Reshaping a minibinder against a Derxia polyhydroxyalkanoic acid system protein

The surface this binder covers is mostly helical and rich in phenylalanine, with a short stretch of strand alongside. It belongs to a polyhydroxyalkanoic acid system family protein from Derxia, and the sequence used may be just one domain.

Target: MASISITRNHQLGLEGARRVSQKVVDKLAEKFGLSSGGWQGNSLAFYRPGVDGKVQISDSRVEVTIELGFMFAGFAGAIEQQLAASIDKAIAAG

The starting minibinder, 63 residues in three helices: SLEEAYRELKRIARRGRSSPEGRELLRYQYRLFREMLRRFPGEEEAIARRFLDALRFLERLFD

Computed backbone of the complex, before any changes:
Amino acid sequence: MASISITRNHQLGLEGARRVSQKVVDKLAEKFGLSSGGWQGNSLAFYRPGVDGKVQISDSRVEVTIELGFMFAGFAGAIEQQLAASIDKAIAAG
Amino acid sequence: SLEEAYRELKRIARRGRSSPEGRELLRYQYRLFREMLRRFPGEEEAIARRFLDALRFLERLFD
């Protein structure tokens, strides 16, 4: 079992962070076949068998955590790299 | 099925041969798959299904 945790600061405000996070989760869902829940406050869950993720936002931070099942543990580094790049790109684009 | 899992492994291996990272991940997944088959006889179909799911996820990582 493996977990990924990525935190980024931003200056987008809460609604900007929500928009960016939704875009990131939508792209991940399309690429990897994930489902996403609706926003529960400032938290957005995404998941599939073997992958459970959550985005937490505030007016100045975005935090993404992913828990990987046993069969996916070897992929943690590659997933983290792609997630970090996606988050950084989305924040930069505003 | 096991046969489907091996077929898919071969297909993805051809694609991943141009990437050292991809080849290493495939070797890890294959080693894990073989270990699971050895440790849990009689569970081959369930193990194969999980392995196929992991391979398809890995393939999407290369896109």

Its second and third helices face the target's F32, R48 and the stretch from F70 to Q82. All structures and binding changes here are computed, and none has been checked by measurement. Mutations are always in the binder, and each candidate is built on and compared with the running best.

1. Y28, in helix 2, rests against the target's G74. Is Y28G worth ordering: should it bind better or worse than the starting design? Better; predicted binding improves greatly, and this becomes the running best. The glycine makes no lasting contact with the target. Removing a bulky ring may let the helix settle more comfortably against the backbone around G74.

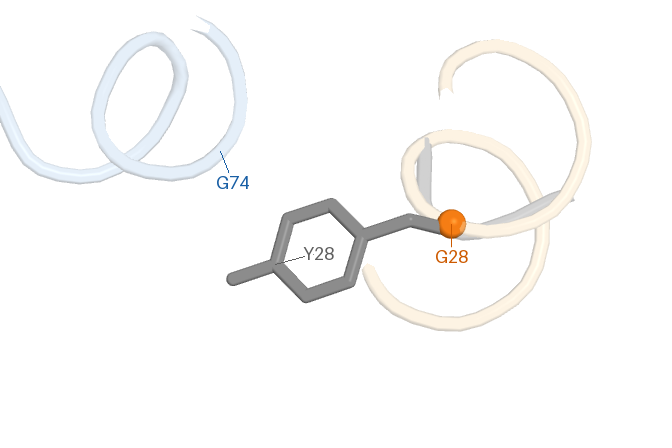
Y28G beside the target's G74, with the old side chain in gray, the new one in orange and target residues in blue. Throughout, dashed lines are the polar contacts of just the one model drawn; a bond that most other predictions lack is treated as absent in the text.

2. L58, in helix 3, lies against the target's F75. Which better describes L58H, a stronger binder or a weaker one? A much weaker one, by prediction, with no reliable bound arrangement. Histidine is polar and differently shaped, and probably makes a poor substitute for leucine against a phenyl ring.

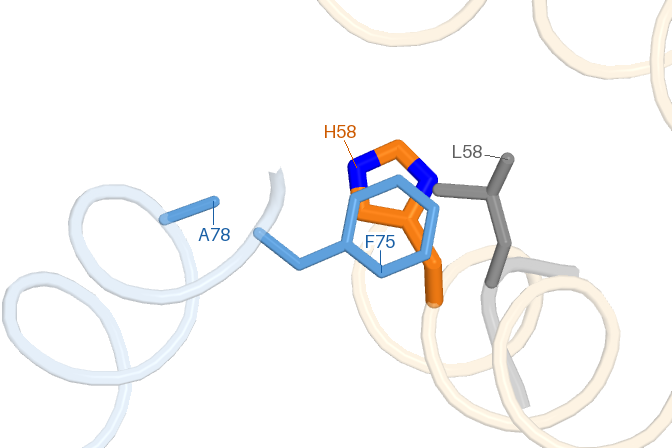
L58H with the target's F75 and A78.

3. L61, near the end of helix 3, touches the target's F32, F75, A78 and I79, and has a backbone hydrogen bond with Q82. Does L61A improve predicted binding? No, it makes it far worse, and the complex becomes uncertain. Alanine could still make a backbone bond, so the likely loss is the side chain that fills this hydrophobic hollow.

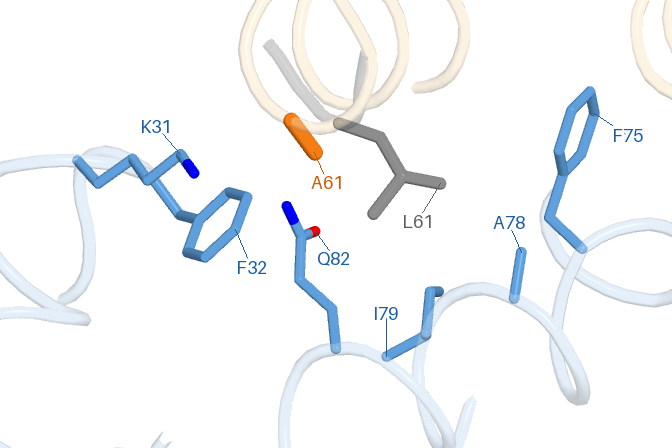
L61A among the target's F32, F75, A78, I79 and Q82.

4. L32 in helix 2 contacts the target's F70 and M71. In helix 3, I47 has no regular partner and R60 leans on the target's F32. Is predicted binding lost with L32R, I47T and R60K? Yes, it declines. The binder's R32 keeps F70 but not M71, K60 still meets the target's F32, and M71 gains contact with A54 and, faintly, T47. Threonine may weaken the helix or the binder's own packing, but the mutations can't be separated here.

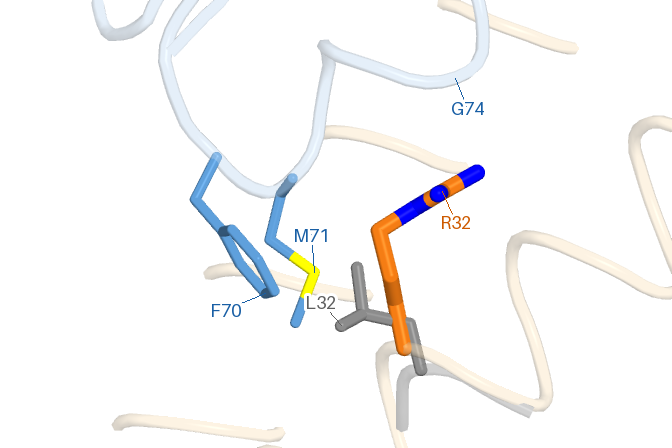
L32R near the target's F70, M71 and G74.

5. M36 in helix 2 touches the target's F70, and L58 its F75. F57, in helix 3, nestles among the target's F32, R48, V51, F72, F75 and I79. Should M36L, F57L and L58F together bind better or worse than the running best? Far worse; the prediction no longer places the binder reliably. All the replacements are hydrophobic, which suggests that shape matters too. Shrinking the well-surrounded F57 is one suspect.

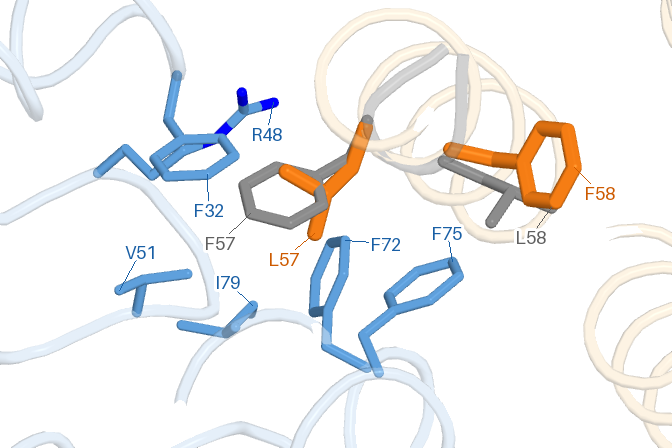
F57L and L58F with the target's F32, R48, V51, F72, F75 and I79.

6. Q29, in helix 2, hydrogen bonds to the backbone of the target's M71 and touches F75. L32 meets the target's F70 and M71, while L55 in helix 3 has no regular partner. Do Q29A, L32R and L55I make a stronger binder or a weaker one? A stronger one in the prediction, and all three carry forward. A29 gives up the hydrogen bond but keeps F75, R32 touches F70, and I55 stays off the target. A54 gains the target's M71 and F72, and L61 trades F75 for side-chain contact with Q82, while D53 loses its salt bridge to the target's R48. A smaller residue at 29 may allow a snugger fit. L32R also appeared in candidate 4, so its own effect is unclear.

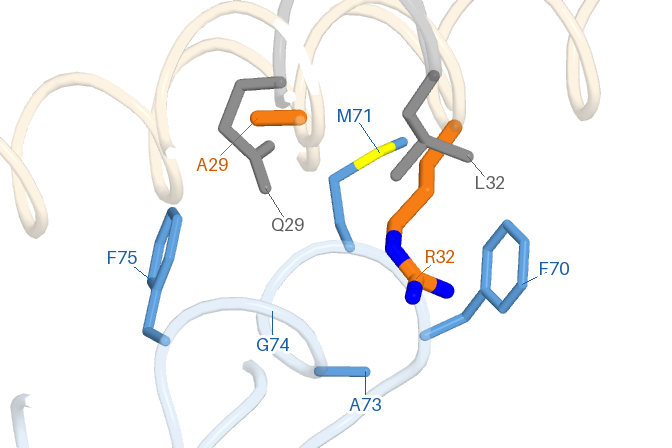
L32R and Q29A beside the target's F70, M71, G74 and F75.

7. In helix 2, E21 grazes the target's A78 and A29 sits against F75, while F51 in helix 3 contacts the target's M71. Do E21D, A29V and F51W improve predicted binding? No, they make it much worse, leaving no trustworthy complex. Valine and tryptophan both add bulk at existing contacts, so crowding is plausible, though neither is tested alone.

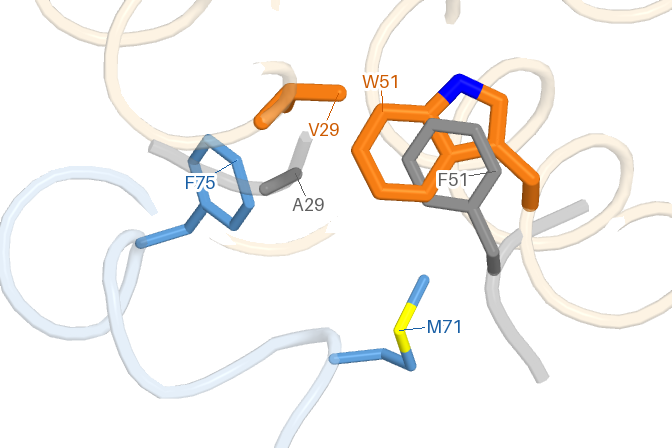
A29V and F51W with the target's M71 and F75.

8. L25 in helix 2 touches the target's F75, and F51 its M71. R60 hydrogen bonds to the backbone of the target's K31 and leans on F32. Is predicted binding lost with L25Y, F51E and R60L? Yes, it falls steeply, and the binder's position is unresolved. Tyrosine may crowd F75, glutamate brings charge to a greasy contact, and leucine lacks a side-chain hydrogen bond donor. Any of these could contribute.

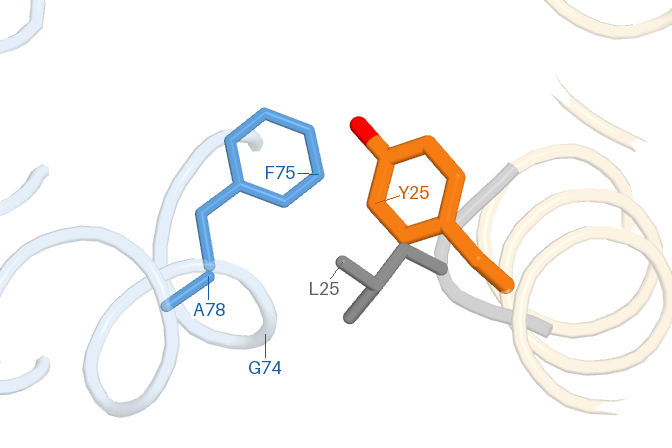
L25Y near the target's G74, F75 and A78, with the variant laid onto the earlier design's pose.

9. A5 in helix 1 and E43 in a loop make no lasting contact with the target. Would a candidate with A5G and E43D be expected to bind better or worse? Worse; predicted binding drops. The new residues don't engage the target either, so contacts offer no explanation. Glycine may make the first helix less stable.

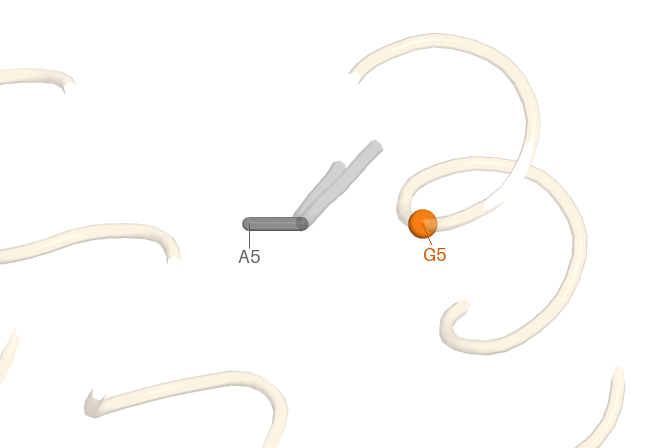
A5G, with no target residue close enough to be drawn.

10. A54, in helix 3, touches the target's M71, F72 and F75. Is A54D a stronger binder or a weaker one? A far weaker one, computationally, with no dependable binding position. Aspartate probably pushes a larger, charged group into a tight nonpolar space, where it would have to shed water with little in return.

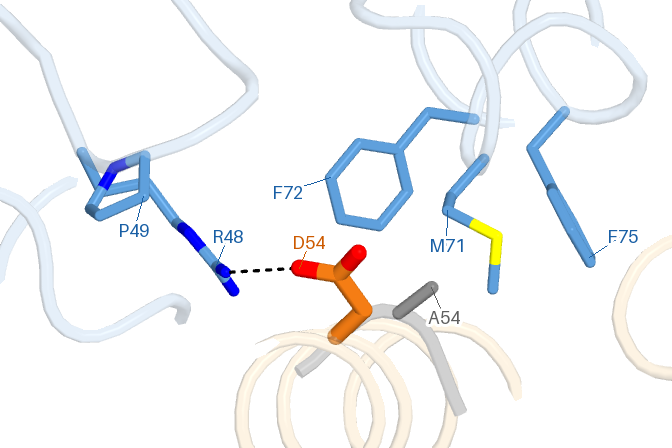
A54D among the target's R48, M71, F72 and F75.

11. L25 lies against the target's F75 and F51 against its M71. Do L25Y and F51Y improve predicted binding? No, it gets much worse, and no convincing complex emerges. L25Y is shared with candidate 8, hinting that a ring is too large there. But both candidates also change F51, and the added hydroxyl could be at fault.

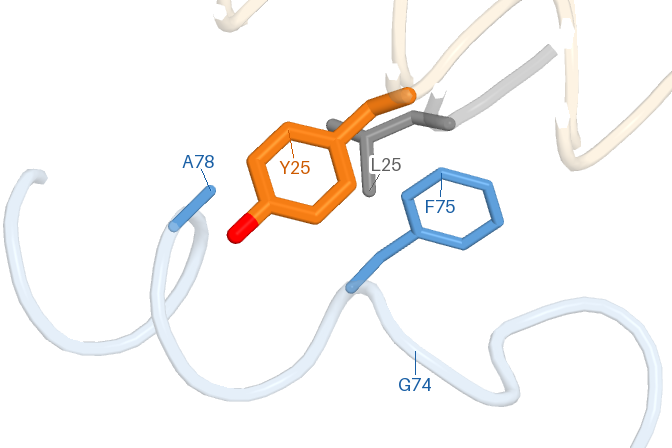
L25Y beside the target's G74, F75 and A78.

12. The binder's R32 rests on the target's F70, and L58 on its F75. Is predicted binding lost with R32Q and L58F? Yes, it declines sharply, and the bound arrangement is doubtful. Glutamine offers less length to lay along a ring than arginine. L58F, also present in candidate 5, may be too bulky beside F75.

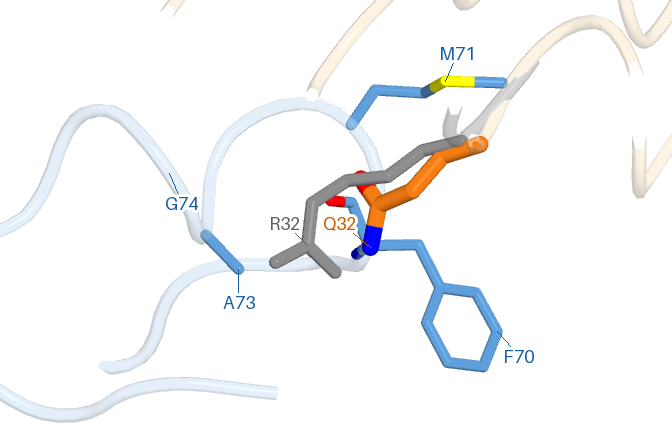
R32Q near the target's F70, M71, A73 and G74.

13. F51 and L58 contact the target's M71 and F75, respectively. Should F51Y with L58V bind better or worse than the running best? Far worse, says the prediction, which can't settle on a placement. Valine may fall short of F75 and suits helices less than leucine does. F51Y recurs from candidate 11, so it remains a suspect too.

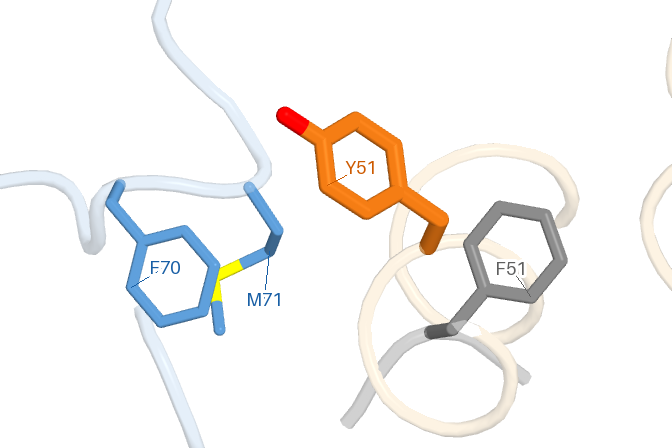
F51Y with the target's F70 and M71.

14. G16, in helix 1, has no regular target partner. R60 bonds to the backbone of the target's K31 and touches F32. Do G16L and R60K give a stronger binder or a weaker one? A stronger one, as modelled, and both join the running best. L16 stays off the target, while K60 keeps the contact with F32 and a backbone hydrogen bond with K31. E35 now reaches the target's F70, R50 reaches its M71, and D53 regains the salt bridge to R48. Leucine may firm up helix 1, though its effect isn't isolated, and R60K was also part of the weaker candidate 4.

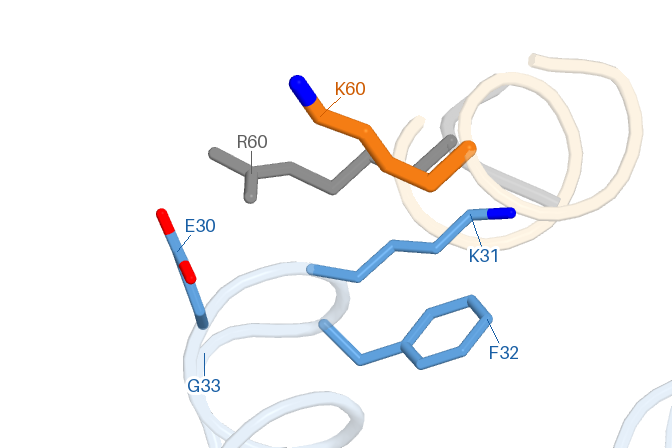
R60K beside the target's E30, K31, F32 and G33.

15. F51 touches the target's M71. L61 sits among the target's F32, F75, A78 and I79, with a backbone bond to Q82. Do F51Q and L61H improve predicted binding? No, they make it far worse, and the interface can't be modelled with confidence. Both put polar groups into nonpolar contacts. Together with L61A, this suggests that position 61 needs both size and hydrophobicity.

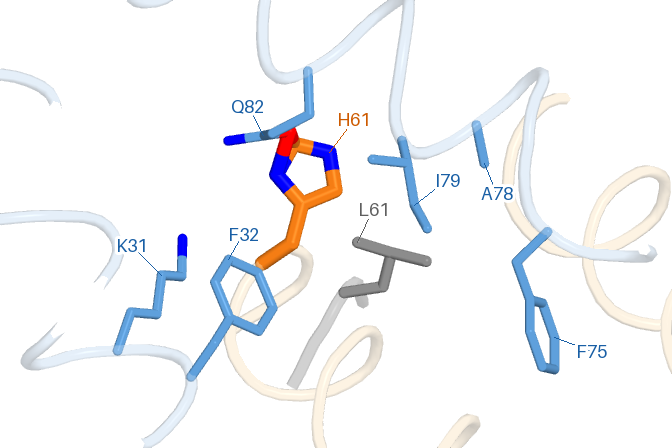
L61H among the target's F32, F75, A78, I79 and Q82.

16. E4 and I12, in helix 1, have no lasting target contacts, while E35 in helix 2 touches the target's F70. Is predicted binding lost with E4D, I12V and E35A? No, it's gained, and all three are kept. None of the new residues holds on to the target, and the binder's F33, M36 and R50 lose contact with M71. The contacts don't account for the gain, though removing a charge beside F70 might help.

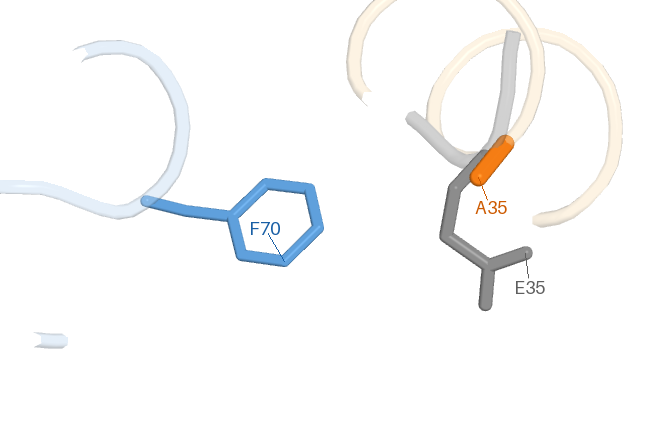
E35A near the target's F70.

17. F51 meets the target's M71, D53 only brushes its R48 and F72, and F57 fits among its F32, R48, F72 and I79. Should F51I, D53A and F57Y bind better or worse than the running best? Much worse; predicted binding drops and the placement becomes unreliable. Tyrosine may bury a hydroxyl in a mostly nonpolar pocket, but the lost ring at 51 and lost charge at 53 could also matter.

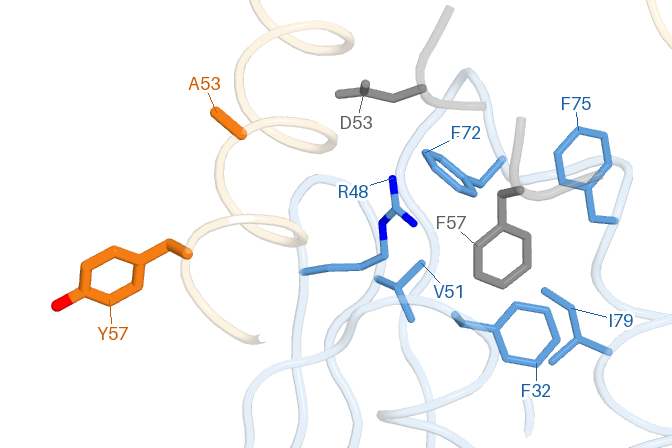
F57Y and D53A with the target's F32, R48, F72 and I79, the variant laid onto the earlier design's pose.

18. The binder's R32 lies along the target's F70 and hydrogen bonds to its backbone. I47 skims the target's M71, and A54 touches M71, F72 and F75. Do R32Y, I47F and A54L make a stronger binder or a weaker one? A far weaker one in the prediction, without a credible complex. As with A54D, a larger residue at 54 may simply not fit, although the two new rings could also interfere.

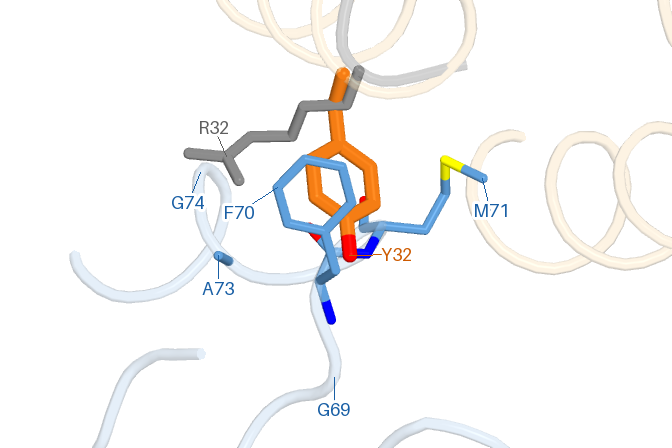
R32Y near the target's F70, M71, A73 and G74, with the variant laid onto the earlier design's pose.

19. L58 still rests against the target's F75. Does L58W improve predicted binding? No, it makes it far worse, and the binder finds no well-defined seat. Tryptophan is probably too large. Candidates with histidine, phenylalanine and valine here also fared badly, suggesting a close fit to leucine's shape.

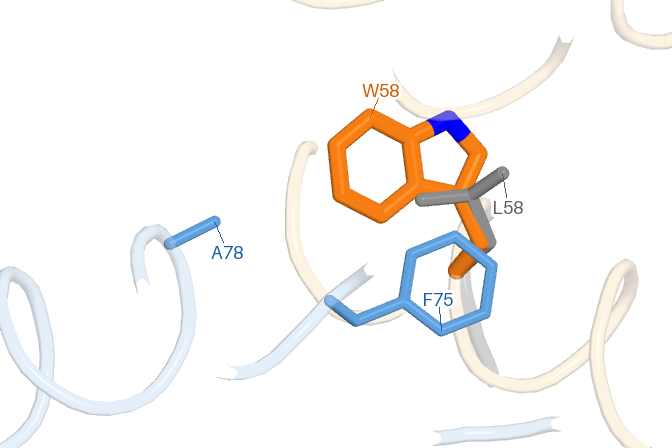
L58W with the target's F75 and A78.

The best design overall is candidate 16, carrying E4D, I12V, G16L, Y28G, Q29A, L32R, E35A, L55I and R60K. It is predicted to bind far better than the start, through a confidently modelled interface.

Final sequence: SLEDAYRELKRVARRLRSSPEGRELLRGAYRRFRAMLRRFPGEEEAIARRFLDAIRFLEKLFD

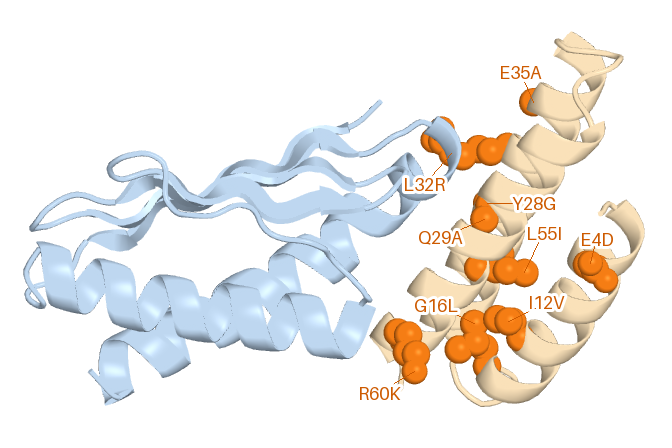
The final complex, with the target in pale blue, the binder in pale orange and side chains that differ from the start as orange spheres.

What does this target want? The predictions favor closely fitted nonpolar side chains around its F75: leucine at binder positions 25 and 58, and alanine at 29 and 54. They favor glycine over tyrosine at 28, the only gain traced to a single mutation. The binder's F57 and L61 fill the hollows around the target's F32 and I79, and its F51 covers the target's M71. At the edges, the binder's M36 and R32 meet the target's F70, with R32 also bonding to the backbone, and K60 lies against the target's F32 while bonding with K31.

The predictions argue against charge or polarity in the hydrophobic center, extra bulk at 54 or 58, and trimming L61. The evidence is firmest at 54, 58 and 61, which were each mutated alone. The preferences at 25, 29, 32, 36, 51, 57 and 60 come from combined mutations and are more tentative.